Q: What is the target, and where is its site?

A: It is a thioredoxin family protein from Streptococcus, and the site is mostly loops with a little helix. Every structure and binding outcome here is computed, not measured.

Q: The target sequence is: MKKWQTSVLVCASLLCLSACKNQSANQADNQSGDKQGQVSSQMAKQGEEVPDFELTGVDGKTYRLSDYKGKKVYLKFWASWCSICLASLPDTDELAKEESDDYIILTVISPGQKGEQAEEAFQKWYQGLDYKNLPVLLDPSGQLLASYGVRSYPTQAFIDKEGKLVKTQPGFMDKETILENLKTMN

The starting design, a 66-residue minibinder, is: QELEELREFFRRYARKHGYKDVEVFRNPNDGNYYYYIGDSMPAGLVDDMEEDIRRELEEYRRERAQ

In silico complex, binder last:
């Protein structure tokens, strides 16, 4: 009577467990893929020159605040989930379309911060909008939000020709009021 | 539930300060509570709300804890 029970349990393959432990390979093989702009951790203080920043916009351009010395700078901090922000964008885009030697219009989105989508998702969502003139600077670290003390959206910031912070103002501001502030600030 | 408490607070805040529109929601991107008040007031994160609003919320909560 033949019973084939060829259960060969080879439990003796003792491998050489050269447990290399290893050293933790402390070298990161890749860098974070996000483009982290240069943003100071210092607070922007009213009446003082604000820290410089360098951010990439949704258009792929680099925006440096120091490149705008000699012009007044308007910053709008906004979020894609903020319905009053969205309602204001057409007027802001129209302001940005106007060429001016006197001032520049910039806006800021902080991907992954304060309820905003991650950068890739935001950019895909934003491509569905038809704003041709609106600069949208990306602040993925949230350091610009923190530097300007932004707690709510929209928040406006006004910077004079010398680079000094004139004011920040939370809440909606219409086109005429933005222009009035730009024209009357020193 | 915390959302219901926040909605009741913001409805009272809006009546007190003359705002008609108020909304409180949980943002699906980060799971946090957010608020929106009126047509000219800021919107933002509940845990980081403007100081005067935060003070009134704290008073509201203290009164309910009695």

Say the binder has valine in place of Ile53. Gain, loss, or no real change in binding?

A: A predicted loss, so the start remains the running best. The residue is in helix 2, but neither design is placed reliably on the target, so contacts offer no explanation.

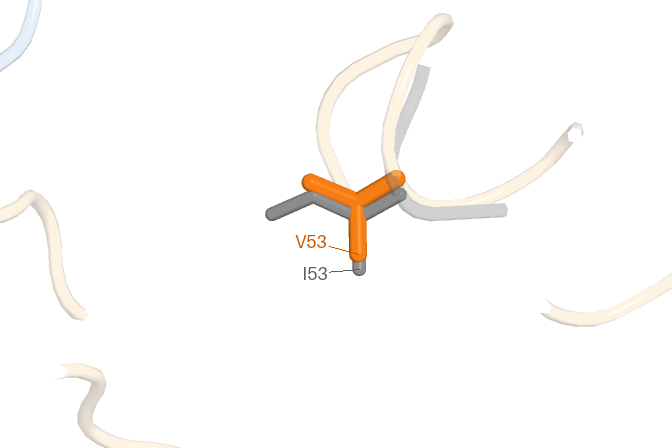
Valine (orange) in place of Ile53 (gray), with no target residues, elsewhere blue, near enough to draw. Only one of the repeated predictions is pictured each time, with dashes for its possible hydrogen bonds; the text counts only contacts that most of the models share.

Q: Would tyrosine in place of Asp48, with methionine in place of Glu50, be worth keeping?

A: No, predicted binding declines. The docking stays uncertain, and neither loop substitution can be blamed alone.

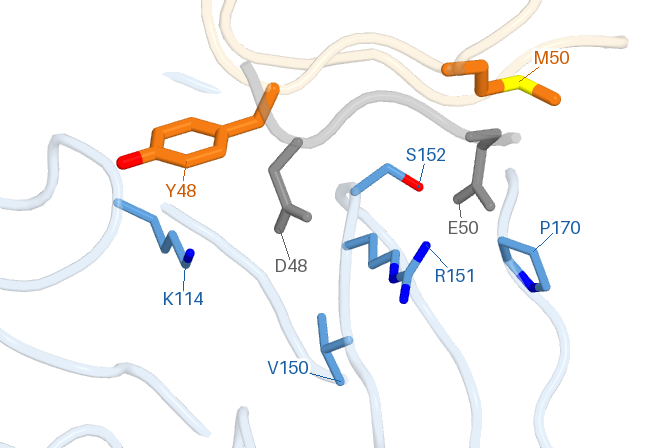
Tyrosine in place of Asp48 and methionine in place of Glu50, near target Arg151 and Ser152.

Q: Would tyrosine in place of Asp39 be a gain or a loss?

A: Neither, as modelled. Trading this loop's charge for a ring leaves the binding mode unresolved, and Asp39 stays.

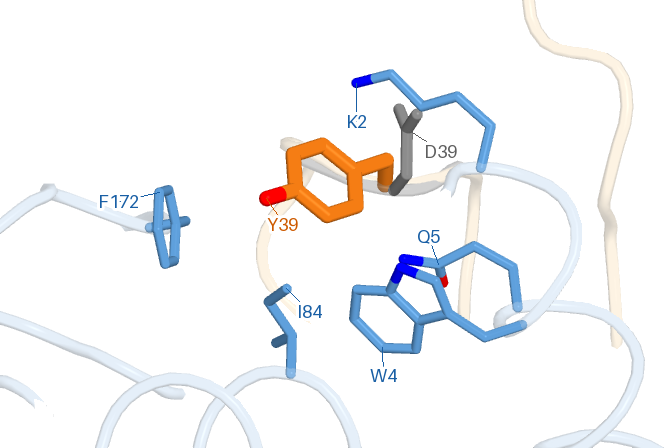
Tyrosine in place of Asp39, with the binders overlaid near target Ile84 and Phe172.

Q: Characterise the outcome of phenylalanine in place of Met41.

A: Impaired binding is predicted, so strand 3 keeps its methionine. Without a trustworthy complex, the cause is unclear.

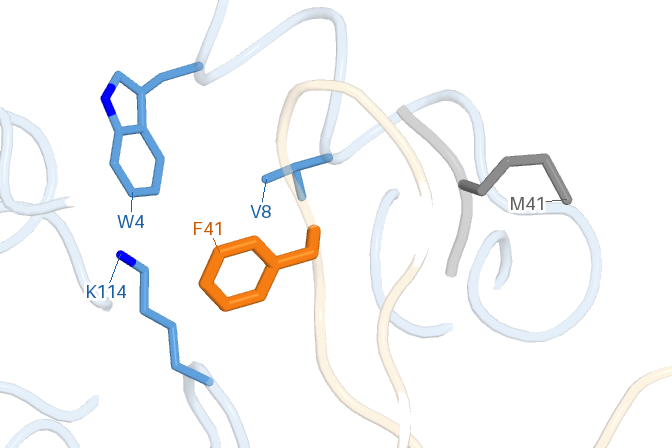
Phenylalanine in place of Met41, overlaid near target Trp4, Val8 and Lys114.

Q: Does binding get worse or better with glutamate in place of Tyr36?

A: Better, most likely, according to the prediction. The binder now has a defined position, with Glu36 on strand 2 hydrogen-bonding to target Ser83. A carboxylate suits that hydroxyl and may help anchor the binder. This variant becomes the running best.

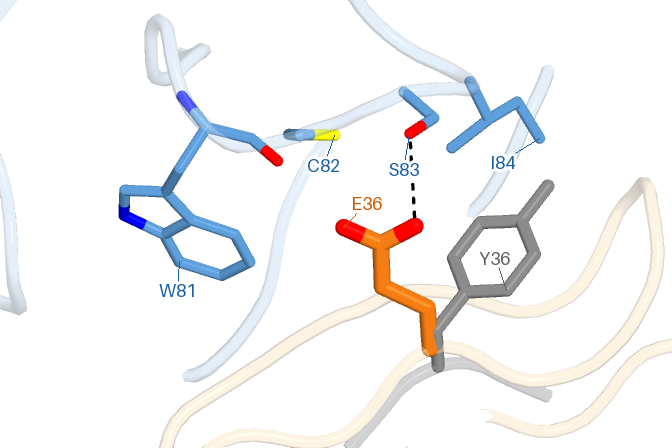
Glutamate in place of Tyr36, near target Ser83 and Ile84.

Q: Would a variant with proline in place of Asn29 bind better or worse than the running best?

A: Far worse, as computed, and its placement becomes uncertain. In its loop, Asn29 hydrogen-bonds to the backbone of target Gly115 and rests against target Gln117. Proline cannot donate a hydrogen bond, which may explain the drop. Asn29 stays.

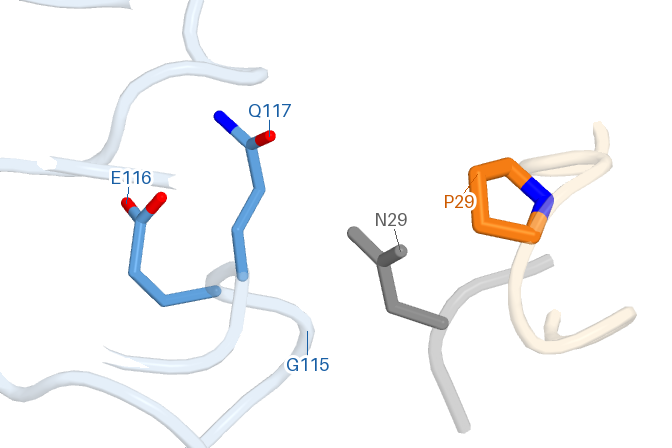
Proline in place of Asn29, near target Gly115, Glu116 and Gln117.

Q: Say we put proline in place of Glu50. Gain, loss, or no real change?

A: A predicted gain, carried forward. Glu50 hydrogen-bonds to target Ser152 and touches target Pro170, whereas proline has no lasting partner. Binder Asp48 also loses its packing and salt bridge with target Arg151. These losses don't explain a gain, though proline might usefully stiffen the loop.

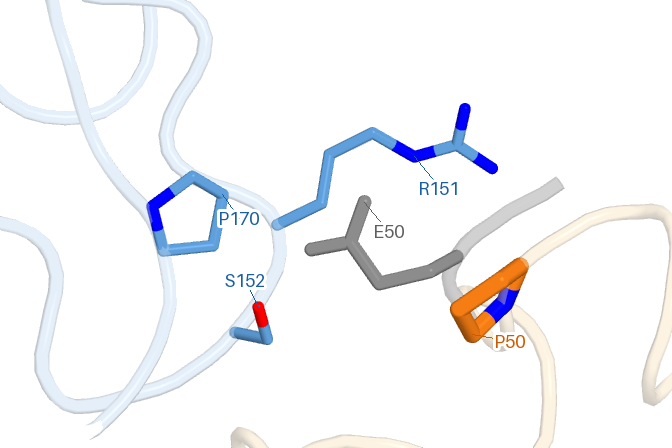
Proline in place of Glu50, near target Arg151, Ser152 and Pro170.

Q: Would valine in place of Pro42, with valine in place of Ile53, be worth keeping?

A: Yes, predicted binding improves, and both are kept. On strand 3, Val42 retains proline's contact with target Gly171 but not target Pro170. Neither residue at binder position 53 steadily touches the target.

The binder shifts. Its Met41 lies against target Phe172 and takes over from its Ser40 in pairing with that residue's backbone, while its Asp48 gains a backbone hydrogen bond to target Arg151. Valine may suit a strand better than proline, but that substitution is never isolated.

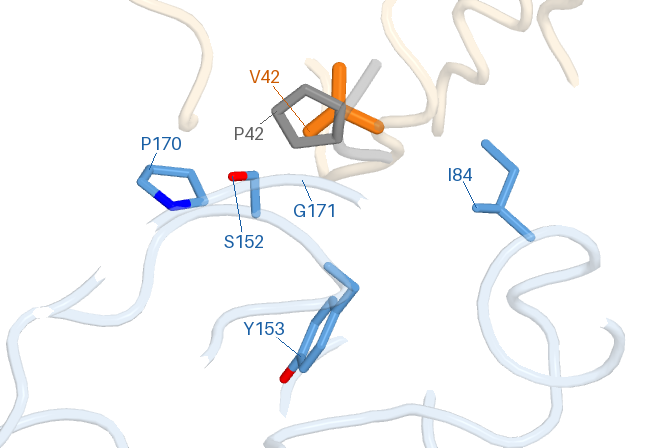
Valine in place of Pro42, near target Pro170 and Gly171.

Q: Would tyrosine in place of Glu36, with glycine in place of Met41, be a gain or a loss?

A: A modelled gain, giving a new running best. The restored Tyr36 trades glutamate's hydrogen bonds with target Ser83 for nonpolar contact with target Ile84. Gly41 gives up methionine's packing against target Ile84 and Phe172 but keeps the backbone pairing. Binder Met49 gains a backbone hydrogen bond to target Arg151, and binder Val42 leaves target Gly171. Since glutamate earlier outranks tyrosine, position 36 may depend on context, and neither substitution earns sole credit.

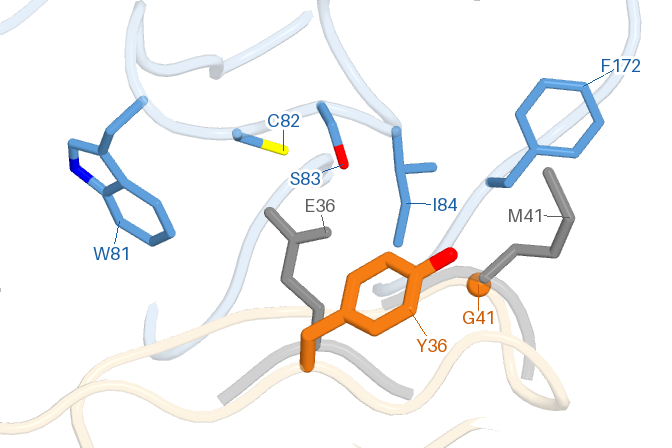
Tyrosine in place of Glu36 and glycine in place of Met41, near target Ile84 and Phe172.

Q: Characterise the outcome of aspartate in place of Tyr34, with isoleucine in place of Ala43.

A: Greatly impaired binding is predicted, so neither is kept. On strand 2, Asp34 still touches target Trp81 but lacks tyrosine's packing against target Lys114 and its hydrogen bonds to the target backbone at Lys114 and Gly115. Ile43 keeps alanine's contact with target Trp81 and backbone pairing with target Tyr153, and also reaches target Cys82 and Ile84.

Binder Phe25, Asn27 and Asn29 lose contacts, while binder Leu45 and Asp48 gain some. A loosened hold on the target's Gly115 loop is a plausible cause.

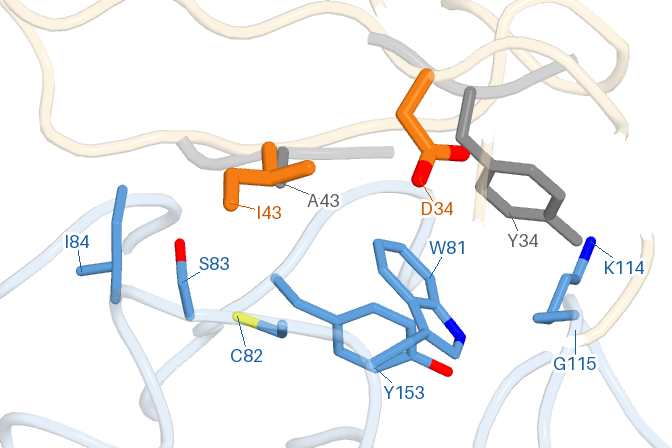
Aspartate in place of Tyr34 and isoleucine in place of Ala43, near target Trp81, Lys114 and Tyr153.

Q: Does binding get worse or better with phenylalanine in place of Gly41?

A: Much worse, by prediction, so Gly41 stays. The backbone bond with target Phe172 survives and the ring adds packing there, so contacts don't explain it. Phenylalanine also loses to methionine here, suggesting that a bulky ring fits poorly.

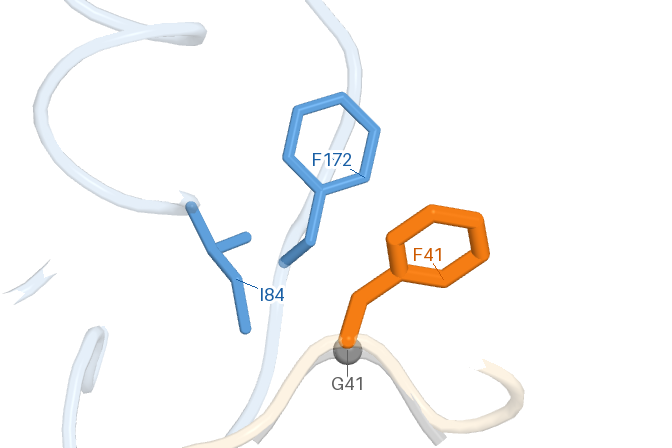
Phenylalanine in place of Gly41, near target Ile84 and Phe172.

Q: Would a variant with lysine in place of Gly44 bind better or worse than the running best?

A: Far worse, as modelled, with no reliable docking. Gly44, on strand 3, just grazes target Trp81, Arg151 and Ser152. A long, positive side chain may be crowded there or repelled by the arginine. Glycine stays.

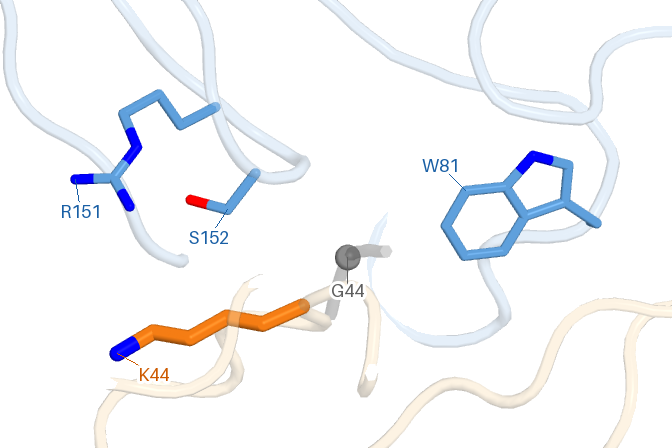
Lysine in place of Gly44, near target Trp81, Arg151 and Ser152.

Q: Say we put phenylalanine in place of Tyr35. Gain, loss, or no real change?

A: A predicted loss, so strand 2 keeps Tyr35. Tyrosine only brushes target Ser152, while phenylalanine meets target Trp4. Binder Arg54 also comes near target Arg151, so repulsion between like charges may contribute.

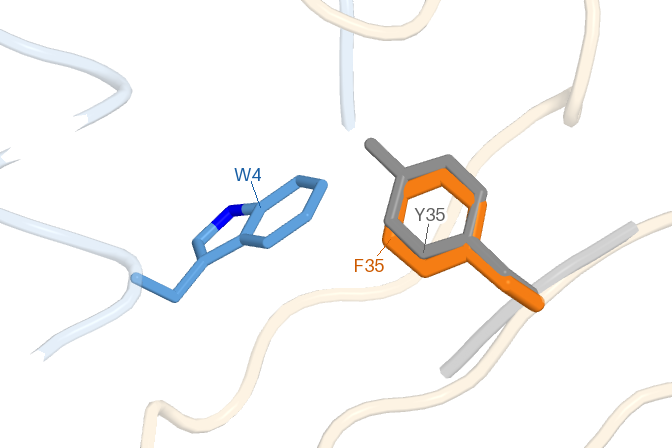
Phenylalanine in place of Tyr35, overlaid near target Trp4.

Q: Would phenylalanine in place of Asn29 be worth keeping?

A: No, predicted binding declines sharply. The ring still touches target Gln117 but cannot make asparagine's hydrogen bond to target Gly115. Packing alone seems insufficient here.

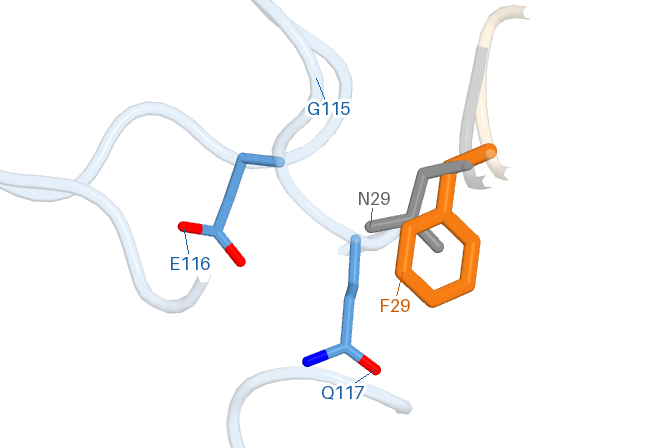
Phenylalanine in place of Asn29, near target Gly115 and Gln117.

Q: Would leucine in place of Asn29 be a gain or a loss?

A: A large computed loss, so Asn29 stays. Leucine is similar in size but nonpolar, and holds neither target Gly115 nor Gln117. The binder shifts: its Asn27 and Asp30 lose their bonds to target Gly115, and its Phe25 leaves target Trp81. New contacts from binder Ser40, Leu45 and Asp48 apparently don't compensate. Asparagine's amide probably helps secure this loop.

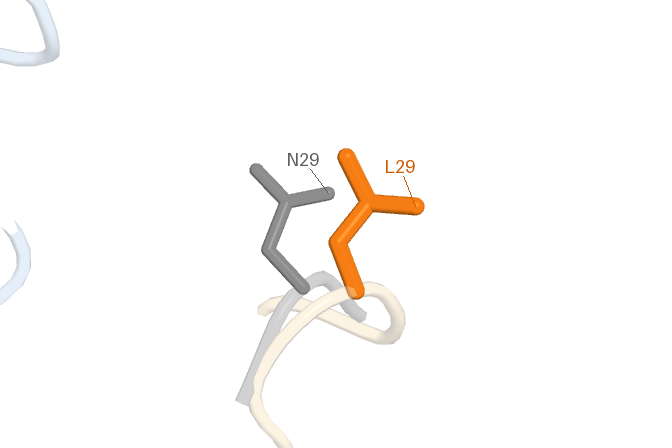
Leucine in place of Asn29, overlaid, with no target residue near enough to draw.

Q: Characterise the outcome of proline in place of Asp48.

A: Severely impaired binding is predicted, with the binder's position in doubt, so Asp48 stays. In the running best it forms a salt bridge with target Lys114, and meets target Arg151 through packing and a backbone hydrogen bond. Proline removes the charge and constrains the backbone, and either could matter.

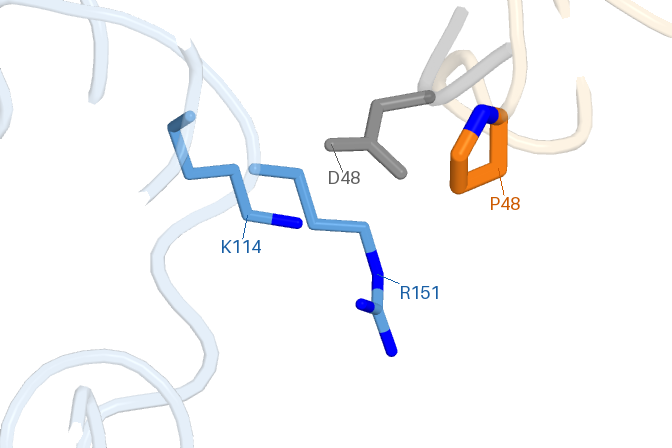
Proline in place of Asp48, near target Lys114 and Arg151.

Q: Does binding get worse or better with glutamine in place of Tyr34 and serine in place of Ala43?

A: Worse, the prediction suggests, so neither is kept. Gln34 touches target Trp81 but loses tyrosine's hold on target Lys114 and Gly115. Ser43 keeps the backbone bond to target Tyr153, while its packing moves from target Trp81 to Cys82.

Binder Asn27 and Pro28 replace binder Phe25 against target Trp81, and binder Ser40 pairs with target Phe172, but binder Asn27 and Asp30 lose their bonds to target Gly115. Losing that loop may again be the cause, though the substitutions cannot be separated.

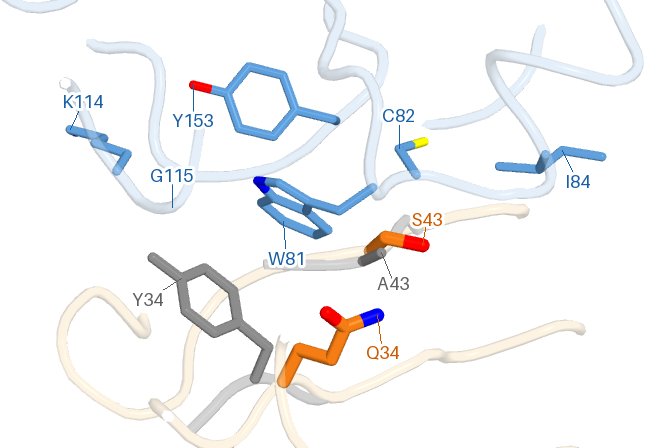
Glutamine in place of Tyr34 and serine in place of Ala43, near target Trp81, Cys82 and Gly115.

Q: Which design is best overall?

A: The one with glycine in place of Met41, valine in place of Pro42, proline in place of Glu50 and valine in place of Ile53. It is predicted to bind far better than the start, with a confidently modelled interface.

Its sequence is: QELEELREFFRRYARKHGYKDVEVFRNPNDGNYYYYIGDSGVAGLVDDMPEDVRRELEEYRRERAQ

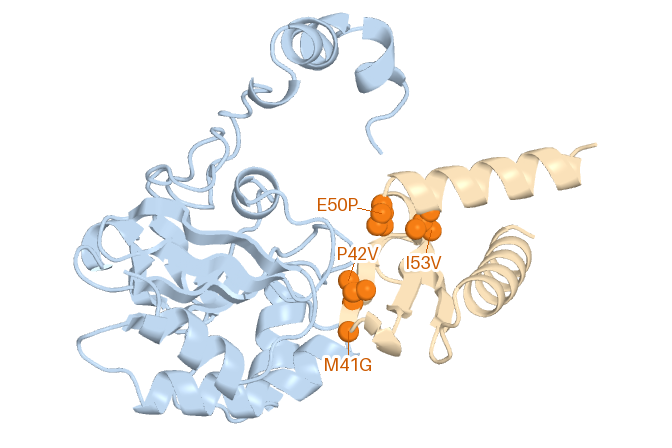
The final complex, with the target pale blue, the binder pale orange and changed side chains as orange spheres.

Q: What does this target want from a binder?

A: The predictions favor hydrogen-bond partners for the target backbone around Gly115, supplied by binder Asn27, Asp30, Tyr34 and, most clearly, Asn29. They favor nonpolar cover for target Trp81 from binder Phe25, Tyr34 and Ala43, and for target Ile84 from binder Tyr36. The binder's small Gly41 and Ala43 pair with the backbones of target Phe172 and Tyr153. Its acidic Asp48 meets target Lys114 and, along with its Met49, makes backbone hydrogen bonds to target Arg151.

In the binder, the predictions disfavor proline or hydrophobic replacements at 29, phenylalanine at 35 or 41, lysine at 44, proline at 48, and replacing Tyr34 and Ala43 together.